Interviewer: An arginine juts from a helix of our target, the energy transducer TonB from an unclassified Chryseobacterium, and meets both chains of an antibody Fv.

The target is: MQKRITLFIGILINFIVFAQTPSGVWRSSVIIPEEIFQKFGFTEAQLKTDTEPQFPGGIHILRMTVADKIDLGNVKSSKDRLKTTLYFVIESDGKISDVISIGDNDDFNKEGERIIKSIKNIWTPAKLNGEPVRFIYALPLTMAFE

The starting antibody is: VH: QVQLQESGAEVMKPGASVKISCKATGYTDTPYTIEWVKQRPGHGLEWIGEIFPKKGFVYYNEKFKGKATFTADTSSNTAYMQLSSLTSEDSAVYYCARIDYSGEYWGQGTTLTVSS VL: DIELTQSPATLSVTPGDSVSLSCRASQSVSNELHWYQQKSHESPRLLIKYASQLVSGIPSRFSGSGSGTDFTLSINSVETEDFGMYFCQQDYSQLFTFGGGTKLEIK

This is the structural model for those sequences.
Amino acid sequence: MQKRITLFIGILINFIVFAQTPSGVWRSSVIIPEEIFQKFGFTEAQLKTDTEPQFPGGIHILRMTVADKIDLGNVKSSKDRLKTTLYFVIESDGKISDVISIGDNDDFNKEGERIIKSIKNIWTPAKLNGEPVRFIYALPLTMAFE
Amino acid sequence: QVQLQESGAEVMKPGASVKISCKATGYTDTPYTIEWVKQRPGHGLEWIGEIFPKKGFVYYNEKFKGKATFTADTSSNTAYMQLSSLTSEDSAVYYCARIDYSGEYWGQGTTLTVSS
Amino acid sequence: DIELTQSPATLSVTPGDSVSLSCRASQSVSNELHWYQQKSHESPRLLIKYASQLVSGIPSRFSGSGSGTDFTLSINSVETEDFGMYFCQQDYSQLFTFGGGTKLEIK
Repeated sequence: MQKRITLFIGILINFIVFAQTPSGVWRSSVIIPEEIFQKFGFTEAQLKTDTEPQFPGGIHILRMTVADKIDLGNVKSSKDRLKTTLYFVIESDGKISDVISIGDNDDFNKEGERIIKSIKNIWTPAKLNGEPVRFIYALPLTMAFE
Repeated sequence: QVQLQESGAEVMKPGASVKISCKATGYTDTPYTIEWVKQRPGHGLEWIGEIFPKKGFVYYNEKFKGKATFTADTSSNTAYMQLSSLTSEDSAVYYCARIDYSGEYWGQGTTLTVSS
Repeated sequence: DIELTQSPATLSVTPGDSVSLSCRASQSVSNELHWYQQKSHESPRLLIKYASQLVSGIPSRFSGSGSGTDFTLSINSVETEDFGMYFCQQDYSQLFTFGGGTKLEIK
């Protein structure tokens, strides 16, 4: 009973992921870890929206804004390369509420979180069936010295 | 007015590396990116990635990780792309493009030929 | 990756004809779809940004429409200088992609 149900559920999960839009679990090259879903109180199904959040002026402007705001004096590293991924919640009113980073340098993580918290621009929220909904946004940052 | 000048055409042997430059003139002291784009006949345009030269932030298309490496020299206002372990698949025209809050500016392209 | 499919691959016309070029995205890109022209031996040139916004200095015979997954570039009364390649490009996702292009050629 249990093994048959587990195998059938596993097949259904694969079908669901394959048959649905790629807006949820896997987006471009950015994967959202399970601990982020847990910490933000999301399920994977909640990321299956009709539209995703848009930053004013688009992703180019978001990336430039983050790069411009970073203070290298706050980051101590002997590495040639720093990498983090910033995960944050875009609320149904377009405001950022929470941010968590996962990366290889604590100072870089903290600086990235500080910057995201400082961005007060109102996003266009994700929508599902015409209604604004919360969404987890993932922004990878890689800084290469030299 | 911003203008981008790329380095000249290159003919390289397989297995070599090449460094393509992209020099800006008429720039302003505002945040900007340099985008790198590959064009082969029959394959269209492919985005390789971008660099934010002022702070050294980079983002690579996964297809080009390990192939392309971006650097920049802010004192000379020049961005660079190095292509490693060259093969015939790397033969293409390579463009740099500058994007800032005011517009988008393209270099003239660098033709790379990799031949045995 | 968001795939952009352009059709037709080649469009043969006589100067003075009006034409429409199609770009279809594999998922919604909202209005973050841009159109480029590339003439032989030249770098790409931005024509239309955000689906429908004509870039300063581009002739008014060019126009863009669409949102979501289906986009159209229209050229009203093609001129001899318009022959070349046309690409759509999306920056909705963090991985930018281009369409395969439409070649506009003289009949």

What holds that arginine?

Designer: Target R63 forms a salt bridge with HC E50, rests against HC Y59 and hydrogen-bonds to the backbone of LC Q94. HC and LC mark the heavy and light chains, each numbered sequentially. All structures and binding effects here are computed, not measured, and may be mistaken.

Interviewer: What happens with LC E32Y+L95V?

Designer: The pair is predicted to boost binding and becomes the baseline. LC E32 hydrogen-bonds to target Q54, whereas the tyrosine, in a shifted pose, lies across Q54, G57 and G58 and bonds to the F55 backbone. LC S30 loses its bond to Q54, and LC position 95 only grazes target S28 either way. Broader coverage of the loop may help, though neither replacement is tested alone.

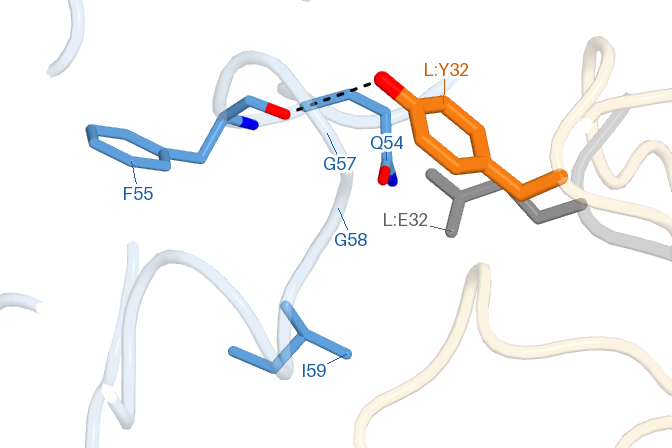
LC E32Y, old side chain gray and new orange, with target Q54, F55, G57 and G58 in blue. Dashes in these pictures mark polar contacts in a single prediction; a bond that most other predictions lack is treated as absent in the text.

Interviewer: And LC Y92L?

Designer: It is predicted to bind worse. Leucine still touches target Q54, but the pose shifts and the hydrogen bonds to Q54 and the E52 backbone disappear, which probably explains the cost.

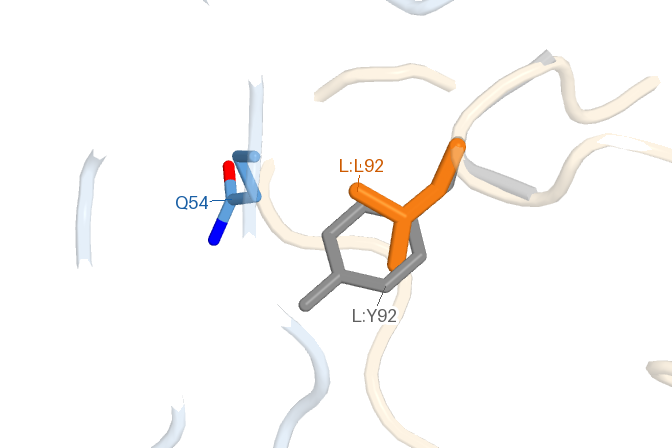
LC Y92L beside target Q54, with the old binder overlaid on the new pose.

Interviewer: How does HC P31V + LC Y50L fare?

Designer: It comes out behind in the prediction. Valine keeps proline's contacts with target M64 and D68, but leucine gives up tyrosine's packing and backbone hydrogen bond at target G57. LC Y32 also loses part of its hold on that loop. Either replacement could contribute.

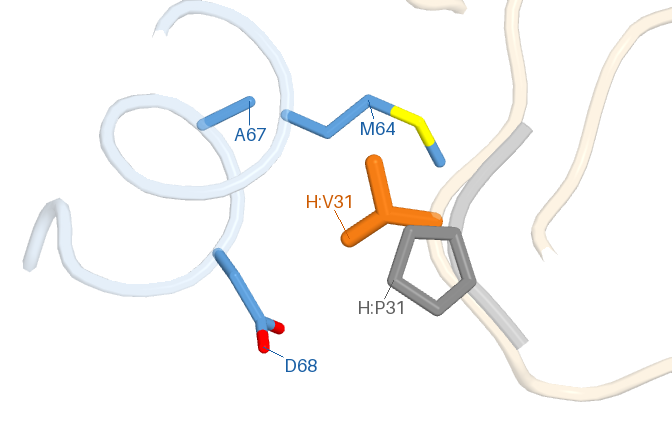
HC P31V near target M64, A67 and D68, with the old binder overlaid on the new pose.

Interviewer: What about HC D29Y + LC S30G?

Designer: Predicted binding is stronger, so both join the baseline. Neither old residue has a steady target contact, nor does the glycine, and the tyrosine only brushes target D68. The pose shifts, but the contacts don't explain the gain.

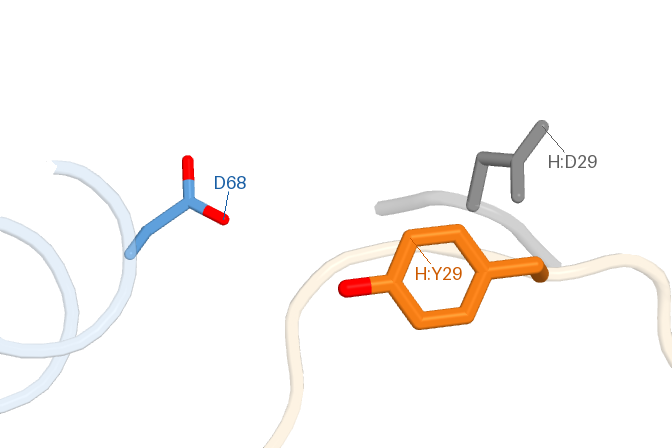
HC D29Y beside target D68.

Interviewer: And the trial of HC Y32M+K55Y?

Designer: That is expected to be a much weaker binder. HC K55 hydrogen-bonds to the backbone of target A67, D68 and I70, apparently capping the helix end with its positive charge. Tyrosine lies against A67 and I70 without those bonds. Methionine adds contact with target M64, so I suspect the lost cap, although the pair leaves that open.

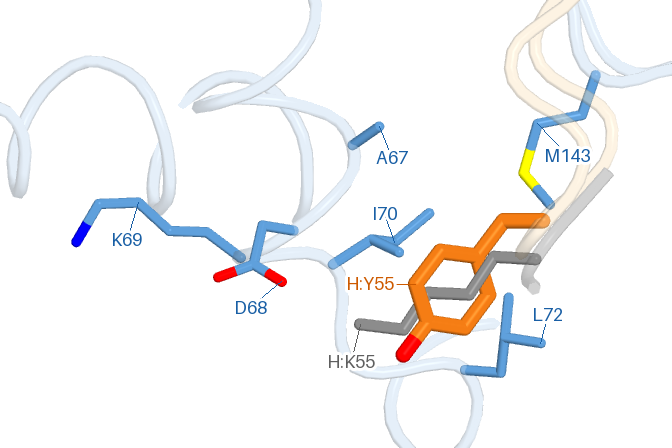
HC K55Y among target A67, D68, I70 and L72.

Interviewer: What does HC F57N do?

Designer: It is predicted to diminish binding sharply. Phenylalanine sits in a hydrophobic patch formed by target A67, I70, F108, L141 and M143. Polar asparagine seems a poor match, and the antibody adopts a different pose where it merely skims the helix.

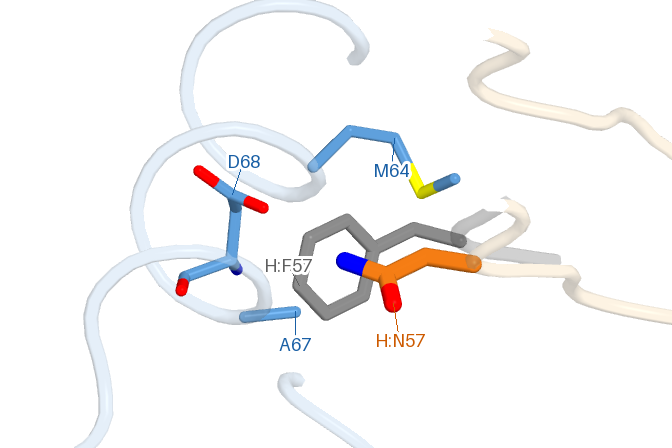
HC F57N near target M64, A67 and D68, with the old binder overlaid on the new pose.

Interviewer: How about HC P31F + LC Q94W?

Designer: Predicted binding is far weaker. In the baseline, proline touches target D68, while LC Q94 contacts target I59 and bonds to R63 and the A138 backbone. The variant has no reliable pose, so its contacts are unknown.

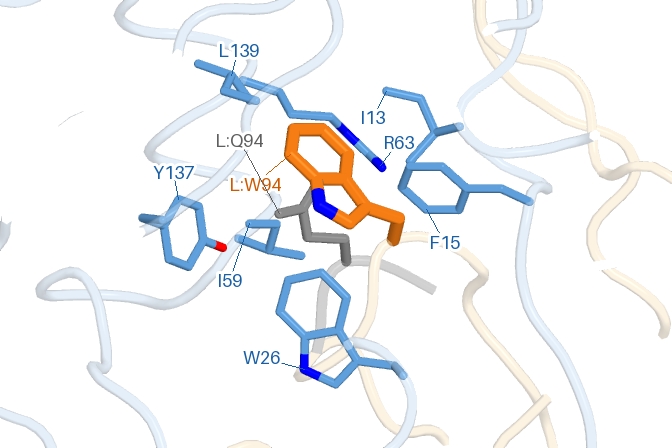
LC Q94W with target I59, R63, Y137 and L139.

Interviewer: And HC P31F alone?

Designer: It is predicted to bind far worse, so the previous loss needn't come from tryptophan. The ring reaches target M64 as well as D68, but HC F52, I99 and Y101 each lose a helix contact. Its bulk may displace those neighbours.

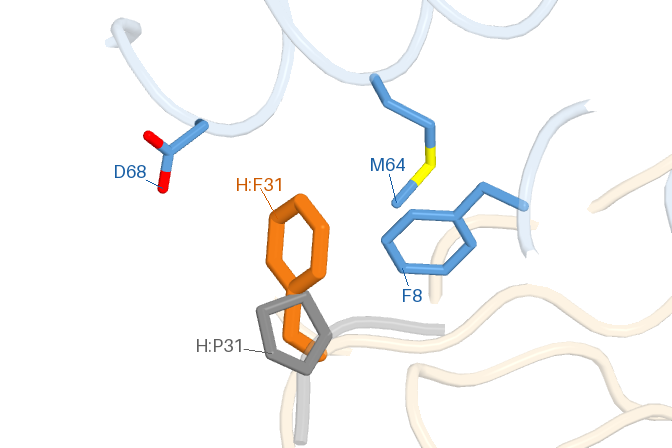
HC P31F near target M64 and D68, with the old binder overlaid on the new pose.

Interviewer: What comes of HC F57G?

Designer: It falls far behind in the prediction, with no dependable pose. Glycine has no side chain to cover the hydrophobic patch, a likely cause.

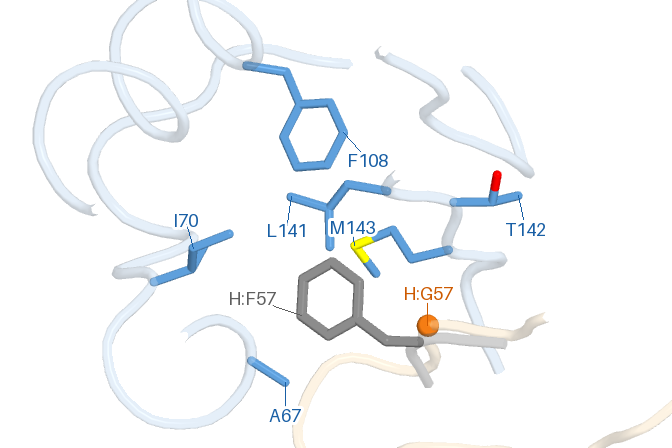
HC F57G placed on the earlier pose, near target A67, I70, F108 and M143.

Interviewer: And HC G56R+F57E?

Designer: The expected result is a far weaker binder, and its placement is uncertain. HC G56 normally bonds backbone to backbone with target A144. Arginine might disturb that pairing, and glutamate would bring charge to the hydrophobic patch, but their effects can't be separated.

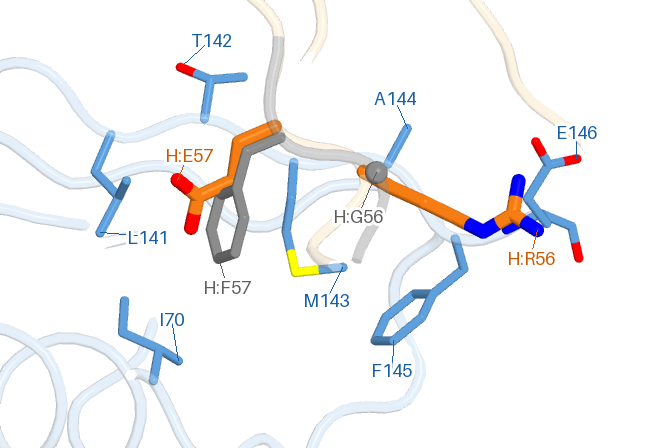
HC G56R+F57E placed on the earlier pose, near target I70, M143 and A144.

Interviewer: What about LC D91R?

Designer: It comes out ahead in the prediction and enters the baseline. Both side chains only graze target I59 and H60. HC Y59 gains a hydrogen bond to target S29, while HC T33, E50 and I99 lose contacts with H60. That exchange doesn't clearly explain why the charge reversal helps.

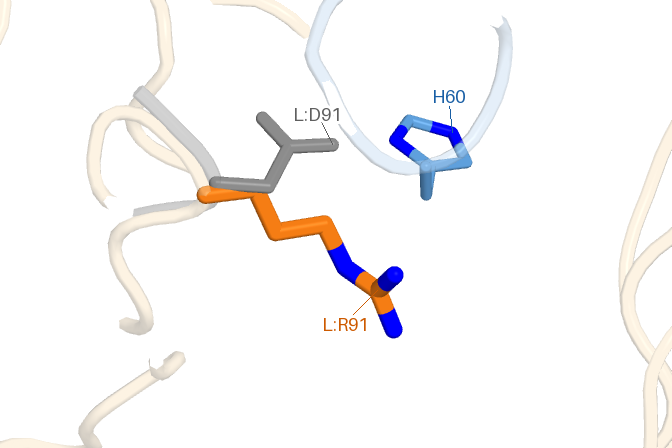
LC D91R beside target H60.

Interviewer: How does HC P31L+V58N do?

Designer: It is predicted to diminish binding greatly. Asparagine keeps valine's packing and backbone bond with target T142, and leucine adds target M64 to proline's D68 contact. As the pose shifts, some contacts form elsewhere, but HC F52, Y59 and Y101 each lose one. This echoes HC P31F without isolating the cause.

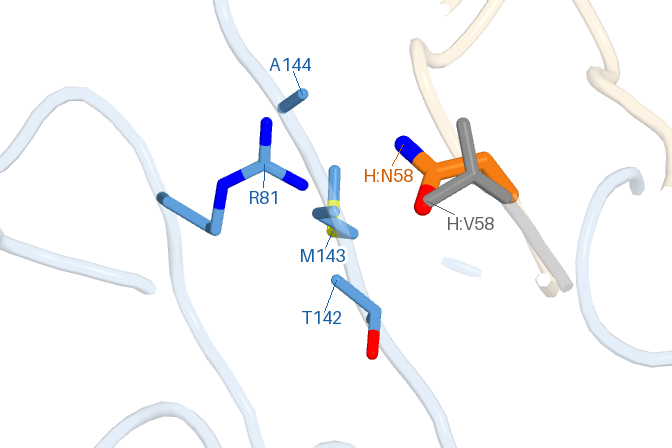
HC V58N beside target T142, M143 and A144.

Interviewer: And HC Y32R + LC Y92N?

Designer: Predicted binding is much weaker. Where tyrosine barely reaches target M64, arginine presses against it and forms a salt bridge with D68. Asparagine hydrogen-bonds to target Q54, but loses the ring's packing there and its bond to the E52 backbone. HC P31 and F52 also leave D68, so the losses may outweigh the new bridge.

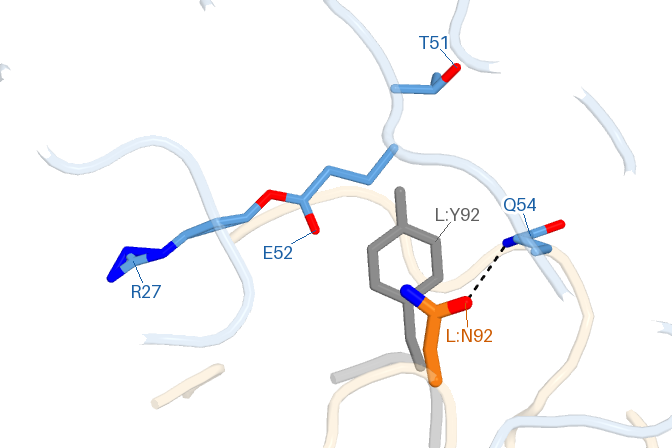
LC Y92N with target R27, T51, E52 and Q54.

Interviewer: What happens with HC F57V?

Designer: Predicted binding is about unchanged, and the baseline keeps phenylalanine. Valine touches target A67 and L141, where the ring covers A67, I70, F108 and M143. Hydrophobic character seems to matter more here than aromaticity.

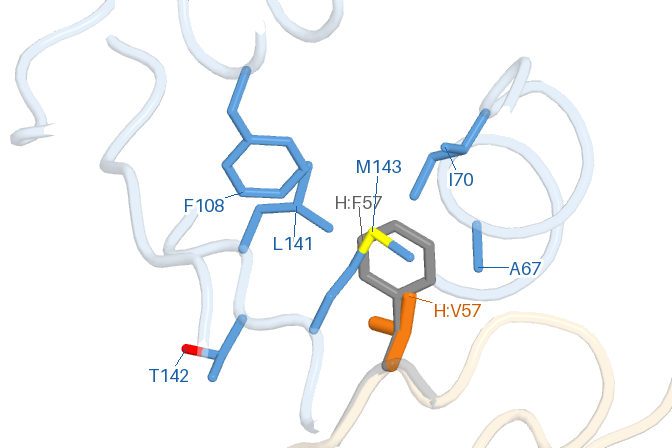
HC F57V among target A67, I70, F108, L141 and M143.

Interviewer: And HC F57H + LC Y50F?

Designer: That pair is predicted to bind far worse and yields no trustworthy pose. Histidine is more polar than the patch seems to favor, and phenylalanine lacks the hydroxyl for bonding to the target G57 backbone. Either or both could be responsible.

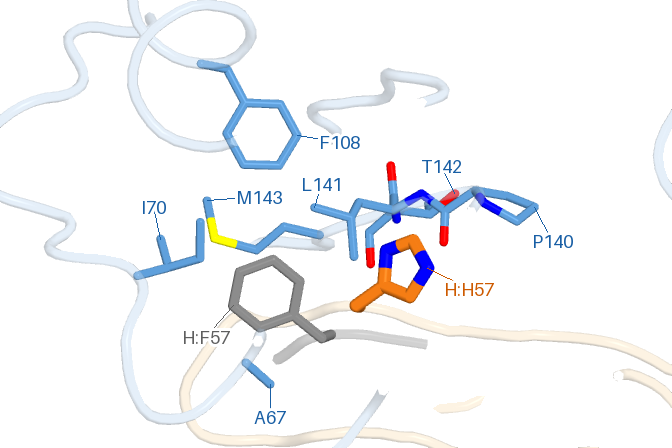
HC F57H placed on the earlier pose, near target A67, I70, F108 and M143.

Interviewer: Which design leads overall?

Designer: The one carrying HC D29Y and LC S30G+E32Y+D91R+L95V. It is predicted to bind far better than the start, with a confidently modelled interface.

Its sequence is: VH: QVQLQESGAEVMKPGASVKISCKATGYTYTPYTIEWVKQRPGHGLEWIGEIFPKKGFVYYNEKFKGKATFTADTSSNTAYMQLSSLTSEDSAVYYCARIDYSGEYWGQGTTLTVSS VL: DIELTQSPATLSVTPGDSVSLSCRASQSVGNYLHWYQQKSHESPRLLIKYASQLVSGIPSRFSGSGSGTDFTLSINSVETEDFGMYFCQQRYSQVFTFGGGTKLEIK

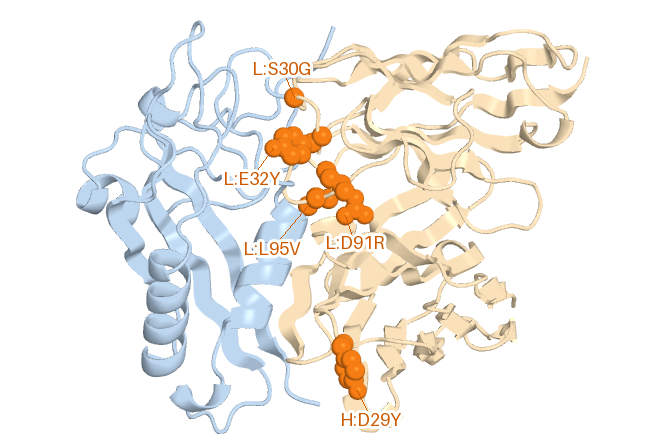
The final complex, target pale blue and binder pale orange, with changed side chains as orange spheres.

Interviewer: So what does this target want from a binder?

Designer: The predictions favor a hydrophobic side chain at HC position 57, phenylalanine or valine, and keeping HC K55 at the helix end and compact HC P31 beside target D68. The best design also retains the backbone pairing of HC G56 and V58 with the target strand, and HC E50, HC Y59 and LC Q94 around target R63.

Along the target loop from E52 to G58, they favor tyrosines at LC positions 32, 50 and 92, which offer both flat surface and hydrogen bonding, though only position 92 is tested alone. Arginine is preferred to aspartate at LC position 91, for unclear reasons. They argue against glycine or polar residues at HC position 57, bulk at HC position 31, and giving up hydrogen bonds to the target's backbone.